# Editing a helical minibinder against a DUF59 protein

The target is a DUF59 domain-containing protein from Phycisphaerae, possibly a single domain of it. Its site combines a loop of acidic and hydrophobic residues, an exposed tryptophan and a methionine-rich helix.

Target sequence: MTTIDTDALRDRVIAAIKTVKDPEIPVNLYDLGLIYELDINEQGEVHVTMTLTTPNCPVADALPSSVKEAVRQVDGVSKAAVELTWEPAWSPERLSEDGRAAMDMMGIDAANPSAGAKFTGLSVGRTPGSRRPGRG

Starting binder, 73 residues in three helices: SSEIVSLAERVLKYIKDNNVDVPPKLIERLERRAERIRNGDGDDGSDSEEDERELWYLIVKVALYIKEKLKSQ

Structure prediction before any mutation:
Amino acid sequence: MTTIDTDALRDRVIAAIKTVKDPEIPVNLYDLGLIYELDINEQGEVHVTMTLTTPNCPVADALPSSVKEAVRQVDGVSKAAVELTWEPAWSPERLSEDGRAAMDMMGIDAANPSAGAKFTGLSVGRTPGSRRPGRG
Amino acid sequence: SSEIVSLAERVLKYIKDNNVDVPPKLIERLERRAERIRNGDGDDGSDSEEDERELWYLIVKVALYIKEKLKSQ
């Protein structure tokens, strides 16, 4: 009797979803916060609930199909289903850790958009890509 | 008229100053959404919320791309 380790399967499913990129720019859908839920049962059935940024986009079907196919190819997945929703509406609070780090690097407070509009390119360490001492 | 418009303008300036290879259509969408919000089109609530959400999403999309380009060696 083979017991599916759903935590390990979940990690592989997330990795597969990260291979699916936005069609306009090479950033993955998971880091964008478009995956609302991942339900995985002991039988390896995966149900993905996701959203899109433009509900009237002509490519609305292409991204869910790409996610479904990526998940279907994961070892241990017996069934993959993708549900598209626009409720709740997407918000920057849904960003992954990497997505939030990118906003912090640009000096943008996604949790409080009104207060975060100070500088672009200023990170908490002042150096988003080079070492930079605080020398006077 | 809001801080999100200022954020969009700073992102656009960063792209230009650093020659980040962002598709021109995304730049146009970012500019157009920011301009709609600045002019107050659809500020009766529902259109305004949607415009701001879409501008936030464009900002996030571009910011993630910029981070990938700036990845600390």
């Amino acid at each position: 009797m083979t017991t599916i380790d759903t935590d390990a399967l979940r990690d592989r499913v997330i990795a597969a979803i990260k291979t699916v990129k936005d069609p306009e720019i090479p950033v993955n859908l998971y880091d964008l916060g478009l995956i609302y839920e991942l339900d995985i049962n002991e039988q390896g059935e995966v149900h993905v609930t996701m959203t899109l940024t433009t509900p009237n986009c002509p490519v609305a079907d292409a991204l869910p199909s790409s996610v479904k196919e990526a998940v279907r190819q994961v070892d241990g997945v017996s069934k993959a289903a993708v549900e598209l929703t626009w409720e709740p509406a997407w918000s920057p609070e849904r960003l992954s850790e990497d997505g939030r780090a990118a906003m912090d690097m640009m000096g943008i407070d996604a949790a409080n958009p009104s207060a975060g509009a100070k500088f672009t390119g200023l990170s908490v360490g002042r150096t988003p890509g080079s070492r930079r001492p605080g020398r006077g | 008229s809001s801080e999100i418009v200022s954020l969009a303008e700073r992102v656009l300036k960063y792209i230009k100053d650093n020659n980040v290879d962002v598709p021109p259509k995304l730049i146009e969408r970012l500019e157009r959404r920011a301009e709609r919000i600045r002019n107050g089109d659809g500020d009766d609530g529902s259109d305004s919320e949607e415009d701001e959400r879409e501008l936030w999403y464009l900002i996030v999309k571009v910011a993630l791309y910029i981070k990938e380009k700036l990845k600390s060696q």

The binder's third helix lies across target Leu32, Trp90 and Met103, while its first helix meets target Met106 and Ile108. All structures and outcomes here are predictions, with no experiment behind them. Each step edits the best design so far, called the reference, and is judged against it.

## 1. Positions 11 and 53

The binder edits are valine 11 to leucine in helix 1 and arginine 53 to tryptophan in helix 3. Val11 touches target Ile108, and Arg53 lies against target Ala89 and Trp90.

The pair is predicted to be strongly deleterious. Leu11 moves to target Met106, and Trp53 meets target Trp90 and Ser91. Both still pack, so the contacts do not explain the loss.

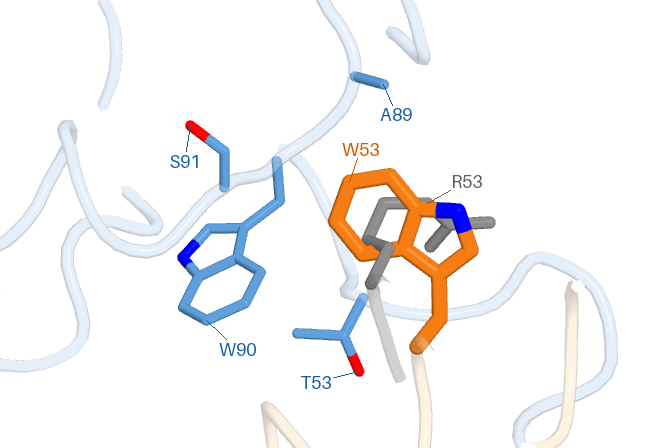
Binder arginine 53 to tryptophan, with the old side chain gray, the new one orange, and target residues including Ala89, Trp90 and Ser91 blue. Each close-up shows one of several predicted models, with close polar atoms joined by dashes; a bond that most other predictions lack is treated as absent in the text.

## 2. Positions 53 and 64

Arginine 53 to glycine removes the side chain beside target Trp90. With it comes leucine 64 to phenylalanine, at a helix 3 position surrounded by target Val27, Asp31, Leu32 and Gly99.

The prediction is strongly deleterious, and the binder cannot be placed reliably. Glycine may weaken the helix, or the ring may crowd its neighbours.

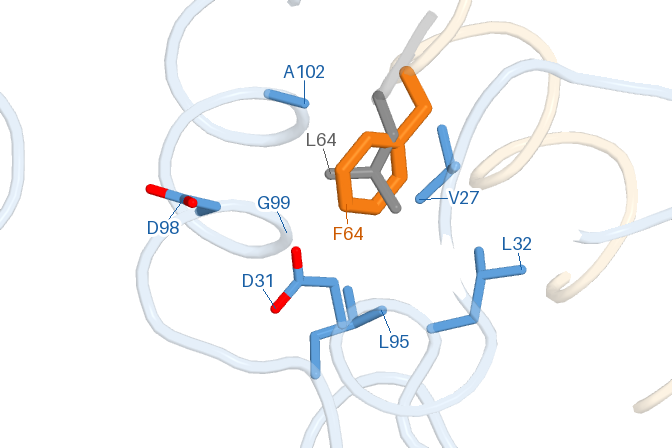
Binder leucine 64 to phenylalanine among target Val27, Asp31, Leu32 and Gly99.

## 3. Positions 7 and 64

Leucine 7 to glutamine alters helix 1 where it touches target Ile108, and leucine 64 to arginine alters the contact with target Val27 and Leu32.

Together they are predicted to be strongly deleterious. No dependable complex emerges, plausibly because polar groups are costly to bury against hydrophobic surfaces.

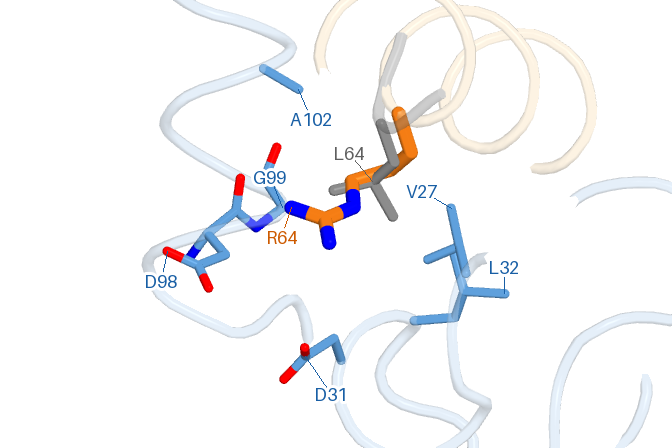
Binder leucine 64 to arginine near target Val27, Asp31 and Leu32.

## 4. Positions 23 and 57

This step changes proline 23 to alanine and tyrosine 57 to arginine. Pro23, in a binder loop, touches target Ile25; Tyr57, in helix 3, rests on target Leu32, Thr53 and Trp90.

The result is predicted to be deleterious. The binder shifts, and Ala23 has no stable partner. Arg57 hydrogen bonds to the backbone of target Thr53 and keeps Trp90 but loses Leu32, so the new bond may not repay the lost packing.

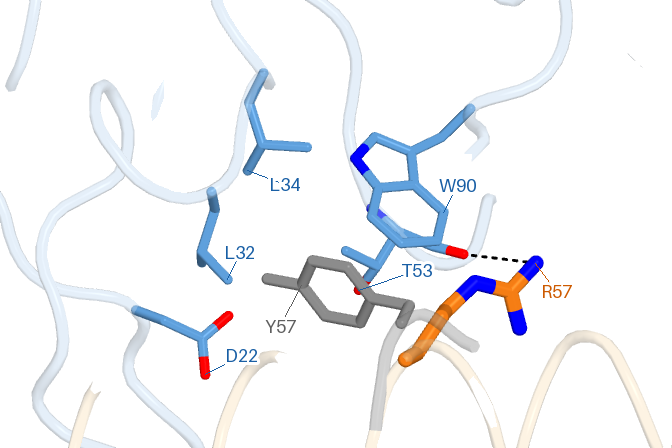
Binder tyrosine 57 to arginine beside target Leu32, Thr53 and Trp90.

## 5. Positions 23 and 60

Proline 23 to isoleucine, next to target Ile25, accompanies valine 60 to asparagine. Val60 points from helix 3 into target Trp90, Leu95 and Met103.

These edits are predicted to be strongly deleterious, leaving the binding mode uncertain. An amide in such a greasy recess is a likely cause, though the loop edit may contribute.

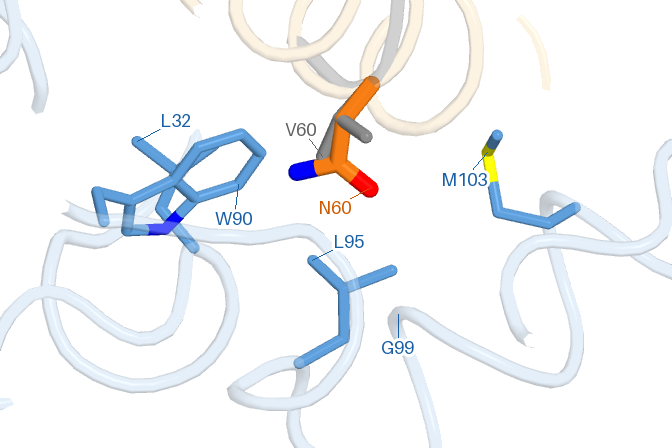
Binder valine 60 to asparagine, overlaid on the reference pose, with target Trp90, Leu95 and Met103.

## 6. Positions 10 and 65

Next come arginine 10 to glutamate in helix 1 and tyrosine 65 to alanine in helix 3. Arg10 has no regular partner, while Tyr65 covers target Ile25 and Pro26.

The combination is predicted to be neutral and is not kept. Glu10 packs against target Phe119 and bonds to its backbone, and Ala65 retains only target Ile25. Gains around Phe119 may offset packing lost here and elsewhere.

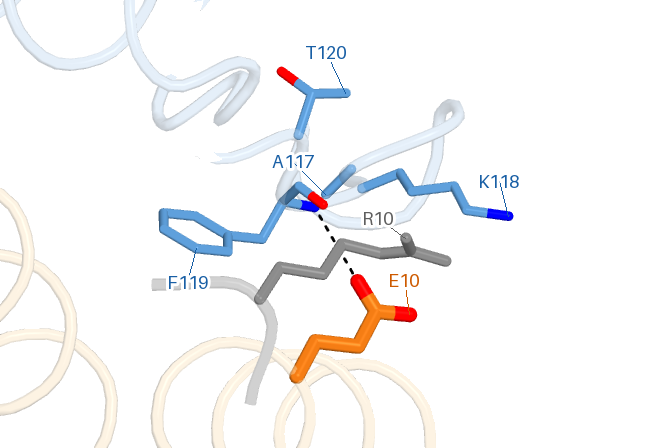
Binder arginine 10 to glutamate with target Ala117, Lys118, Phe119 and Thr120.

## 7. Positions 10 and 60

Arginine 10 to histidine replaces the same unengaged residue, and valine 60 to leucine enlarges the side chain facing target Trp90, Leu95 and Met103.

The predicted effect is strongly deleterious. Yet His10 bonds to the backbone of target Met106 and touches Ile108, while Leu60 adds target Leu32 and Gly99. The contacts leave this unexplained, although leucine may be too large for the recess.

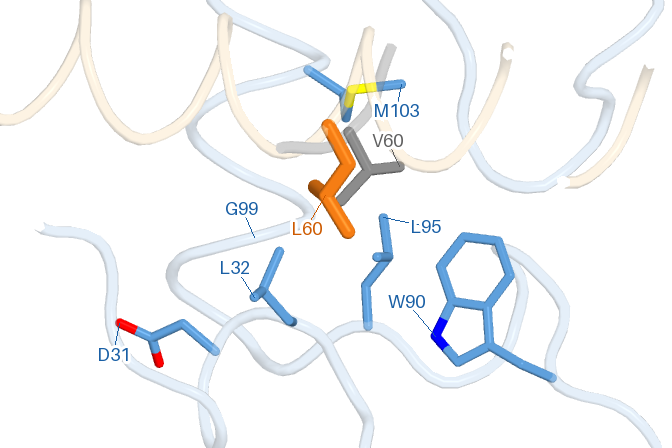
Binder valine 60 to leucine among target Leu32, Trp90, Leu95, Gly99 and Met103.

## 8. Positions 7 and 64

Leucine 7 to valine shortens the residue on target Ile108. Leucine 64 to phenylalanine again puts a ring beside target Val27 and Leu32.

This pairing is predicted to be deleterious. Val7 keeps its partner and Phe64 adds target Asp98, but binder Pro23 and Leu26 lose target Ile25, and binder Ile66 loses target Met106. Perhaps the ring props the surfaces apart, which would also fit step 2.

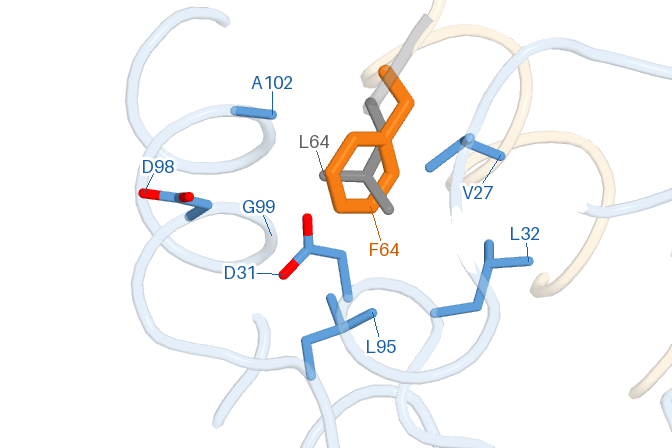
Binder leucine 64 to phenylalanine with target Val27, Asp31, Leu32 and Asp98.

## 9. Positions 53 and 63

Helix 3 takes arginine 53 to valine and alanine 63 to glutamate. Arg53 contacts target Ala89 and Trp90; Ala63 only grazes target Ala102, Met103 and Met106.

The step is predicted to be strongly deleterious, with no trustworthy placement. Glutamate probably forces charge against the methionines, and valine is also a poorer helix former than arginine.

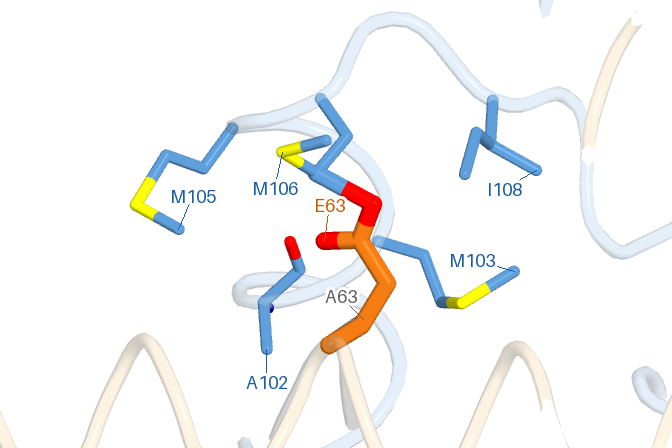
Binder alanine 63 to glutamate facing target Ala102, Met103 and Met106.

## 10. Positions 64 and 65

The edits are leucine 64 to isoleucine, among target Val27, Asp31, Leu32 and Gly99, and tyrosine 65 to phenylalanine, over target Ile25 and Pro26.

They are predicted to be beneficial, and this design replaces the start as the reference. Both positions keep their partners, with Ile64 adding target Ala102 and Phe65 adding target Val27. A better fit at nearly constant size seems likely, though neither edit is tested alone.

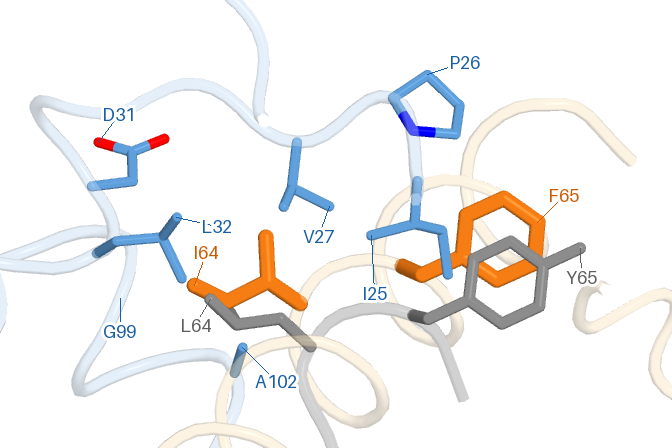
Binder leucine 64 to isoleucine and tyrosine 65 to phenylalanine with target Ile25, Pro26, Val27, Leu32 and Ala102.

## 11. Positions 50 and 60

Glutamate 50 to histidine changes a helix 3 residue that just brushes target Pro55. Valine 60 to tyrosine changes the one seated on target Trp90, Leu95 and Met103.

A strongly deleterious effect is predicted, and the binder finds no clear seat. Taken with asparagine and leucine, this suggests position 60 needs to be both compact and nonpolar.

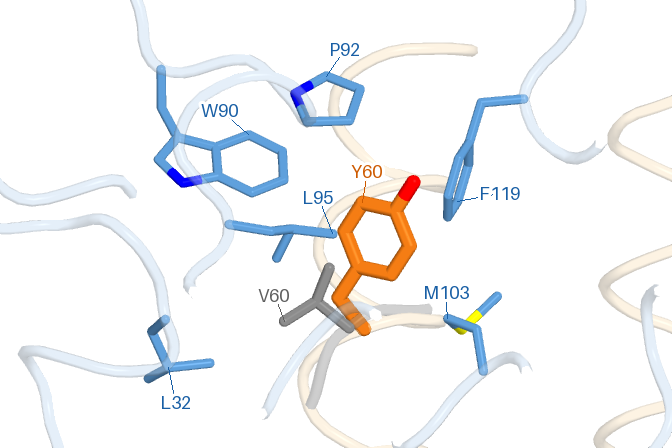
Binder valine 60 to tyrosine near target Trp90, Pro92, Leu95 and Met103.

## 12. Positions 61 and 65

Lysine 61 to glutamate is paired with phenylalanine 65 to arginine. From helix 3, Lys61 forms salt bridges with target Asp22 and Glu24 and lies along Ile25 and Leu32. Phe65 covers target Ile25, Pro26 and Val27.

The two are predicted to be strongly deleterious, giving no reliable complex. Charge reversal probably turns attraction into repulsion, while arginine brings charge to a hydrophobic patch.

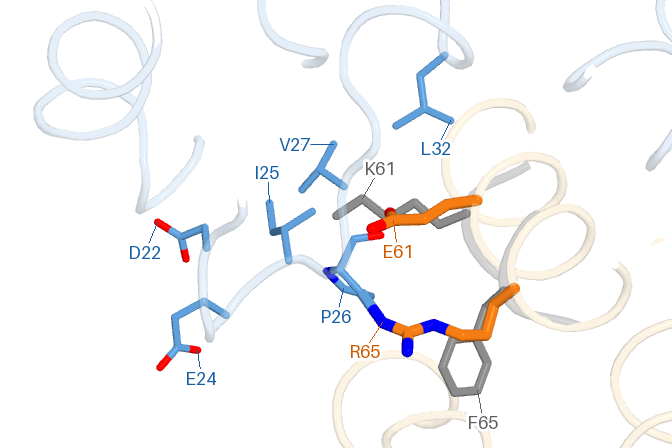
Binder lysine 61 to glutamate and phenylalanine 65 to arginine with target Asp22, Glu24, Ile25 and Pro26.

## 13. Positions 67 and 68

Late in helix 3, the edits are lysine 67 to tyrosine and glutamate 68 to tyrosine. Lys67 runs along target Ala101, Ala102 and Met105; Glu68 makes no lasting contact.

The prediction is beneficial, so both enter the reference. Tyr67 keeps the same partners, and Tyr68 packs against target Asp31 and hydrogen bonds to it. A ring may suit the nonpolar helix surface better than lysine, and removing an acid near target Asp31 may also help.

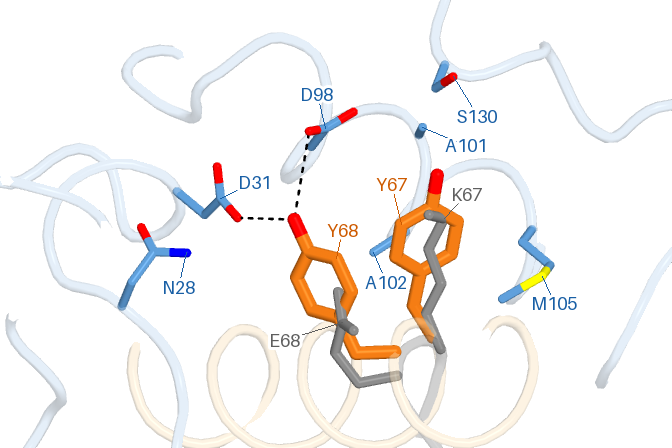
Binder lysine 67 to tyrosine and glutamate 68 to tyrosine with target Asp31, Asp98, Ala101, Ala102 and Met105.

## 14. Positions 57 and 63

Tyrosine 57 to alanine removes the ring on target Leu32, Thr53 and Trp90. Alanine 63 to asparagine enlarges a residue that now touches target Met103.

This is predicted to be deleterious. Ala57 loses target Leu32, Asn63 adds target Met106, and the binder shifts, with helix 1 leaving target Phe119. As in step 4, the tyrosine may be what steadies the orientation.

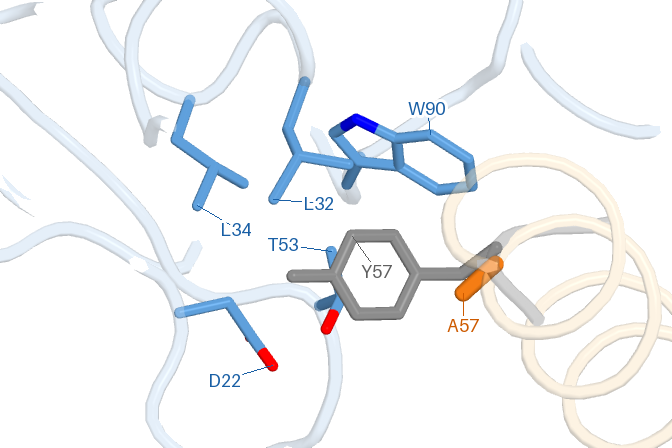
Binder tyrosine 57 to alanine beside target Leu32, Thr53 and Trp90.

## 15. Positions 3 and 65

Glutamate 3 to aspartate shortens a helix 1 residue that skims target Ala117. Phenylalanine 65 to valine replaces the ring on target Ile25 and Pro26.

The pair is predicted to be strongly deleterious, and the binder's position is unresolved. Ring loss alone is a weak explanation, since alanine here belongs to a neutral pair in step 6. Valine's branching or the aspartate could matter.

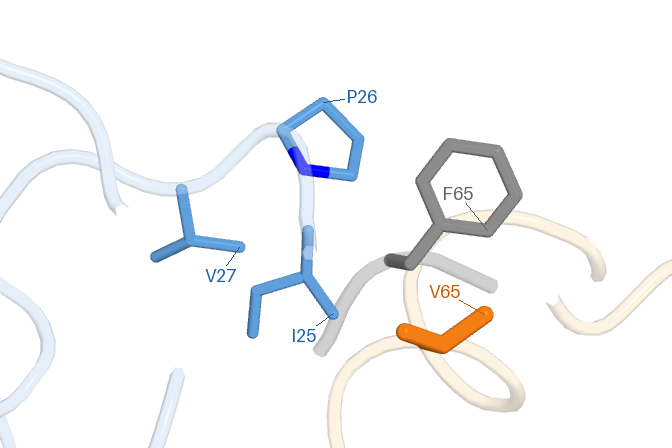
Binder phenylalanine 65 to valine with target Ile25, Pro26 and Val27.

## 16. Positions 3 and 7

Helix 1 takes glutamate 3 to tyrosine and leucine 7 to methionine. Glu3 scarcely reaches target Ala117, while Leu7 now contacts target Ile108, Ala117 and Phe119.

These edits are predicted to be beneficial and are carried forward. The binder shifts: Tyr3 hydrogen bonds to the backbone of target Asp109, Met7 keeps target Ile108, and binder Arg10 bonds to the backbone of target Met106 and Gly107. These bonds may outweigh the lost packing on target Phe119.

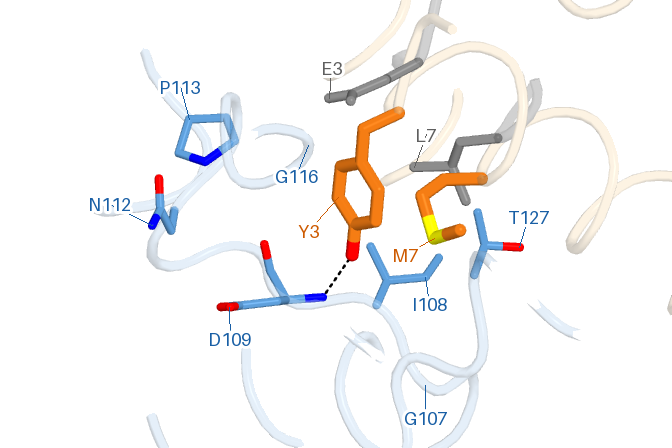
Binder glutamate 3 to tyrosine and leucine 7 to methionine near target Gly107, Ile108 and Asp109.

## The final design and what the target wants

The best design comes from step 16 and carries Tyr3, Met7, Ile64, Phe65, Tyr67 and Tyr68. Its interface is confidently modelled and predicted to be far better than the starting one.

Final sequence: SSYIVSMAERVLKYIKDNNVDVPPKLIERLERRAERIRNGDGDDGSDSEEDERELWYLIVKVAIFIYYKLKSQ

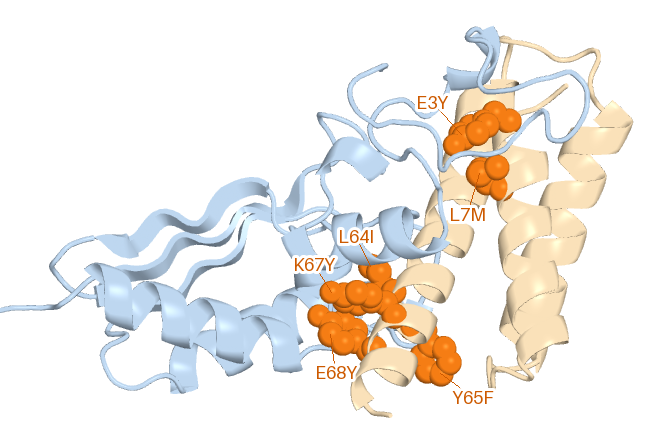
The whole final complex, with the target pale blue, the binder pale orange and side chains that differ from the start as orange spheres.

Because the edits come in pairs, preferences at single positions are inferences. The predictions favor an interface carried by binder helix 3, with compact, nonpolar Val60 in the recess formed by target Trp90, Leu95 and Met103. Around it, binder Arg53, the unedited Trp56 and aromatic Tyr57 lie against target Trp90, and positively charged Lys61 pairs with target Asp22 and Glu24.

Further along, they favor aliphatic Ile64 against target Val27 and Leu32, Phe65 over target Ile25 and Pro26, and tyrosines at 67 and 68 for target Met105 and Asp31 respectively. Binder helix 1 does best with a hydrophobic residue at 7 on target Ile108, and with hydrogen-bond donors at 3 and 10 reaching the nearby backbone.

The predictions argue against bulk or polarity at binder positions 60 and 63, a ring or charge at 64, an acid at 61, valine or arginine at 65, and giving up Arg53 or Tyr57.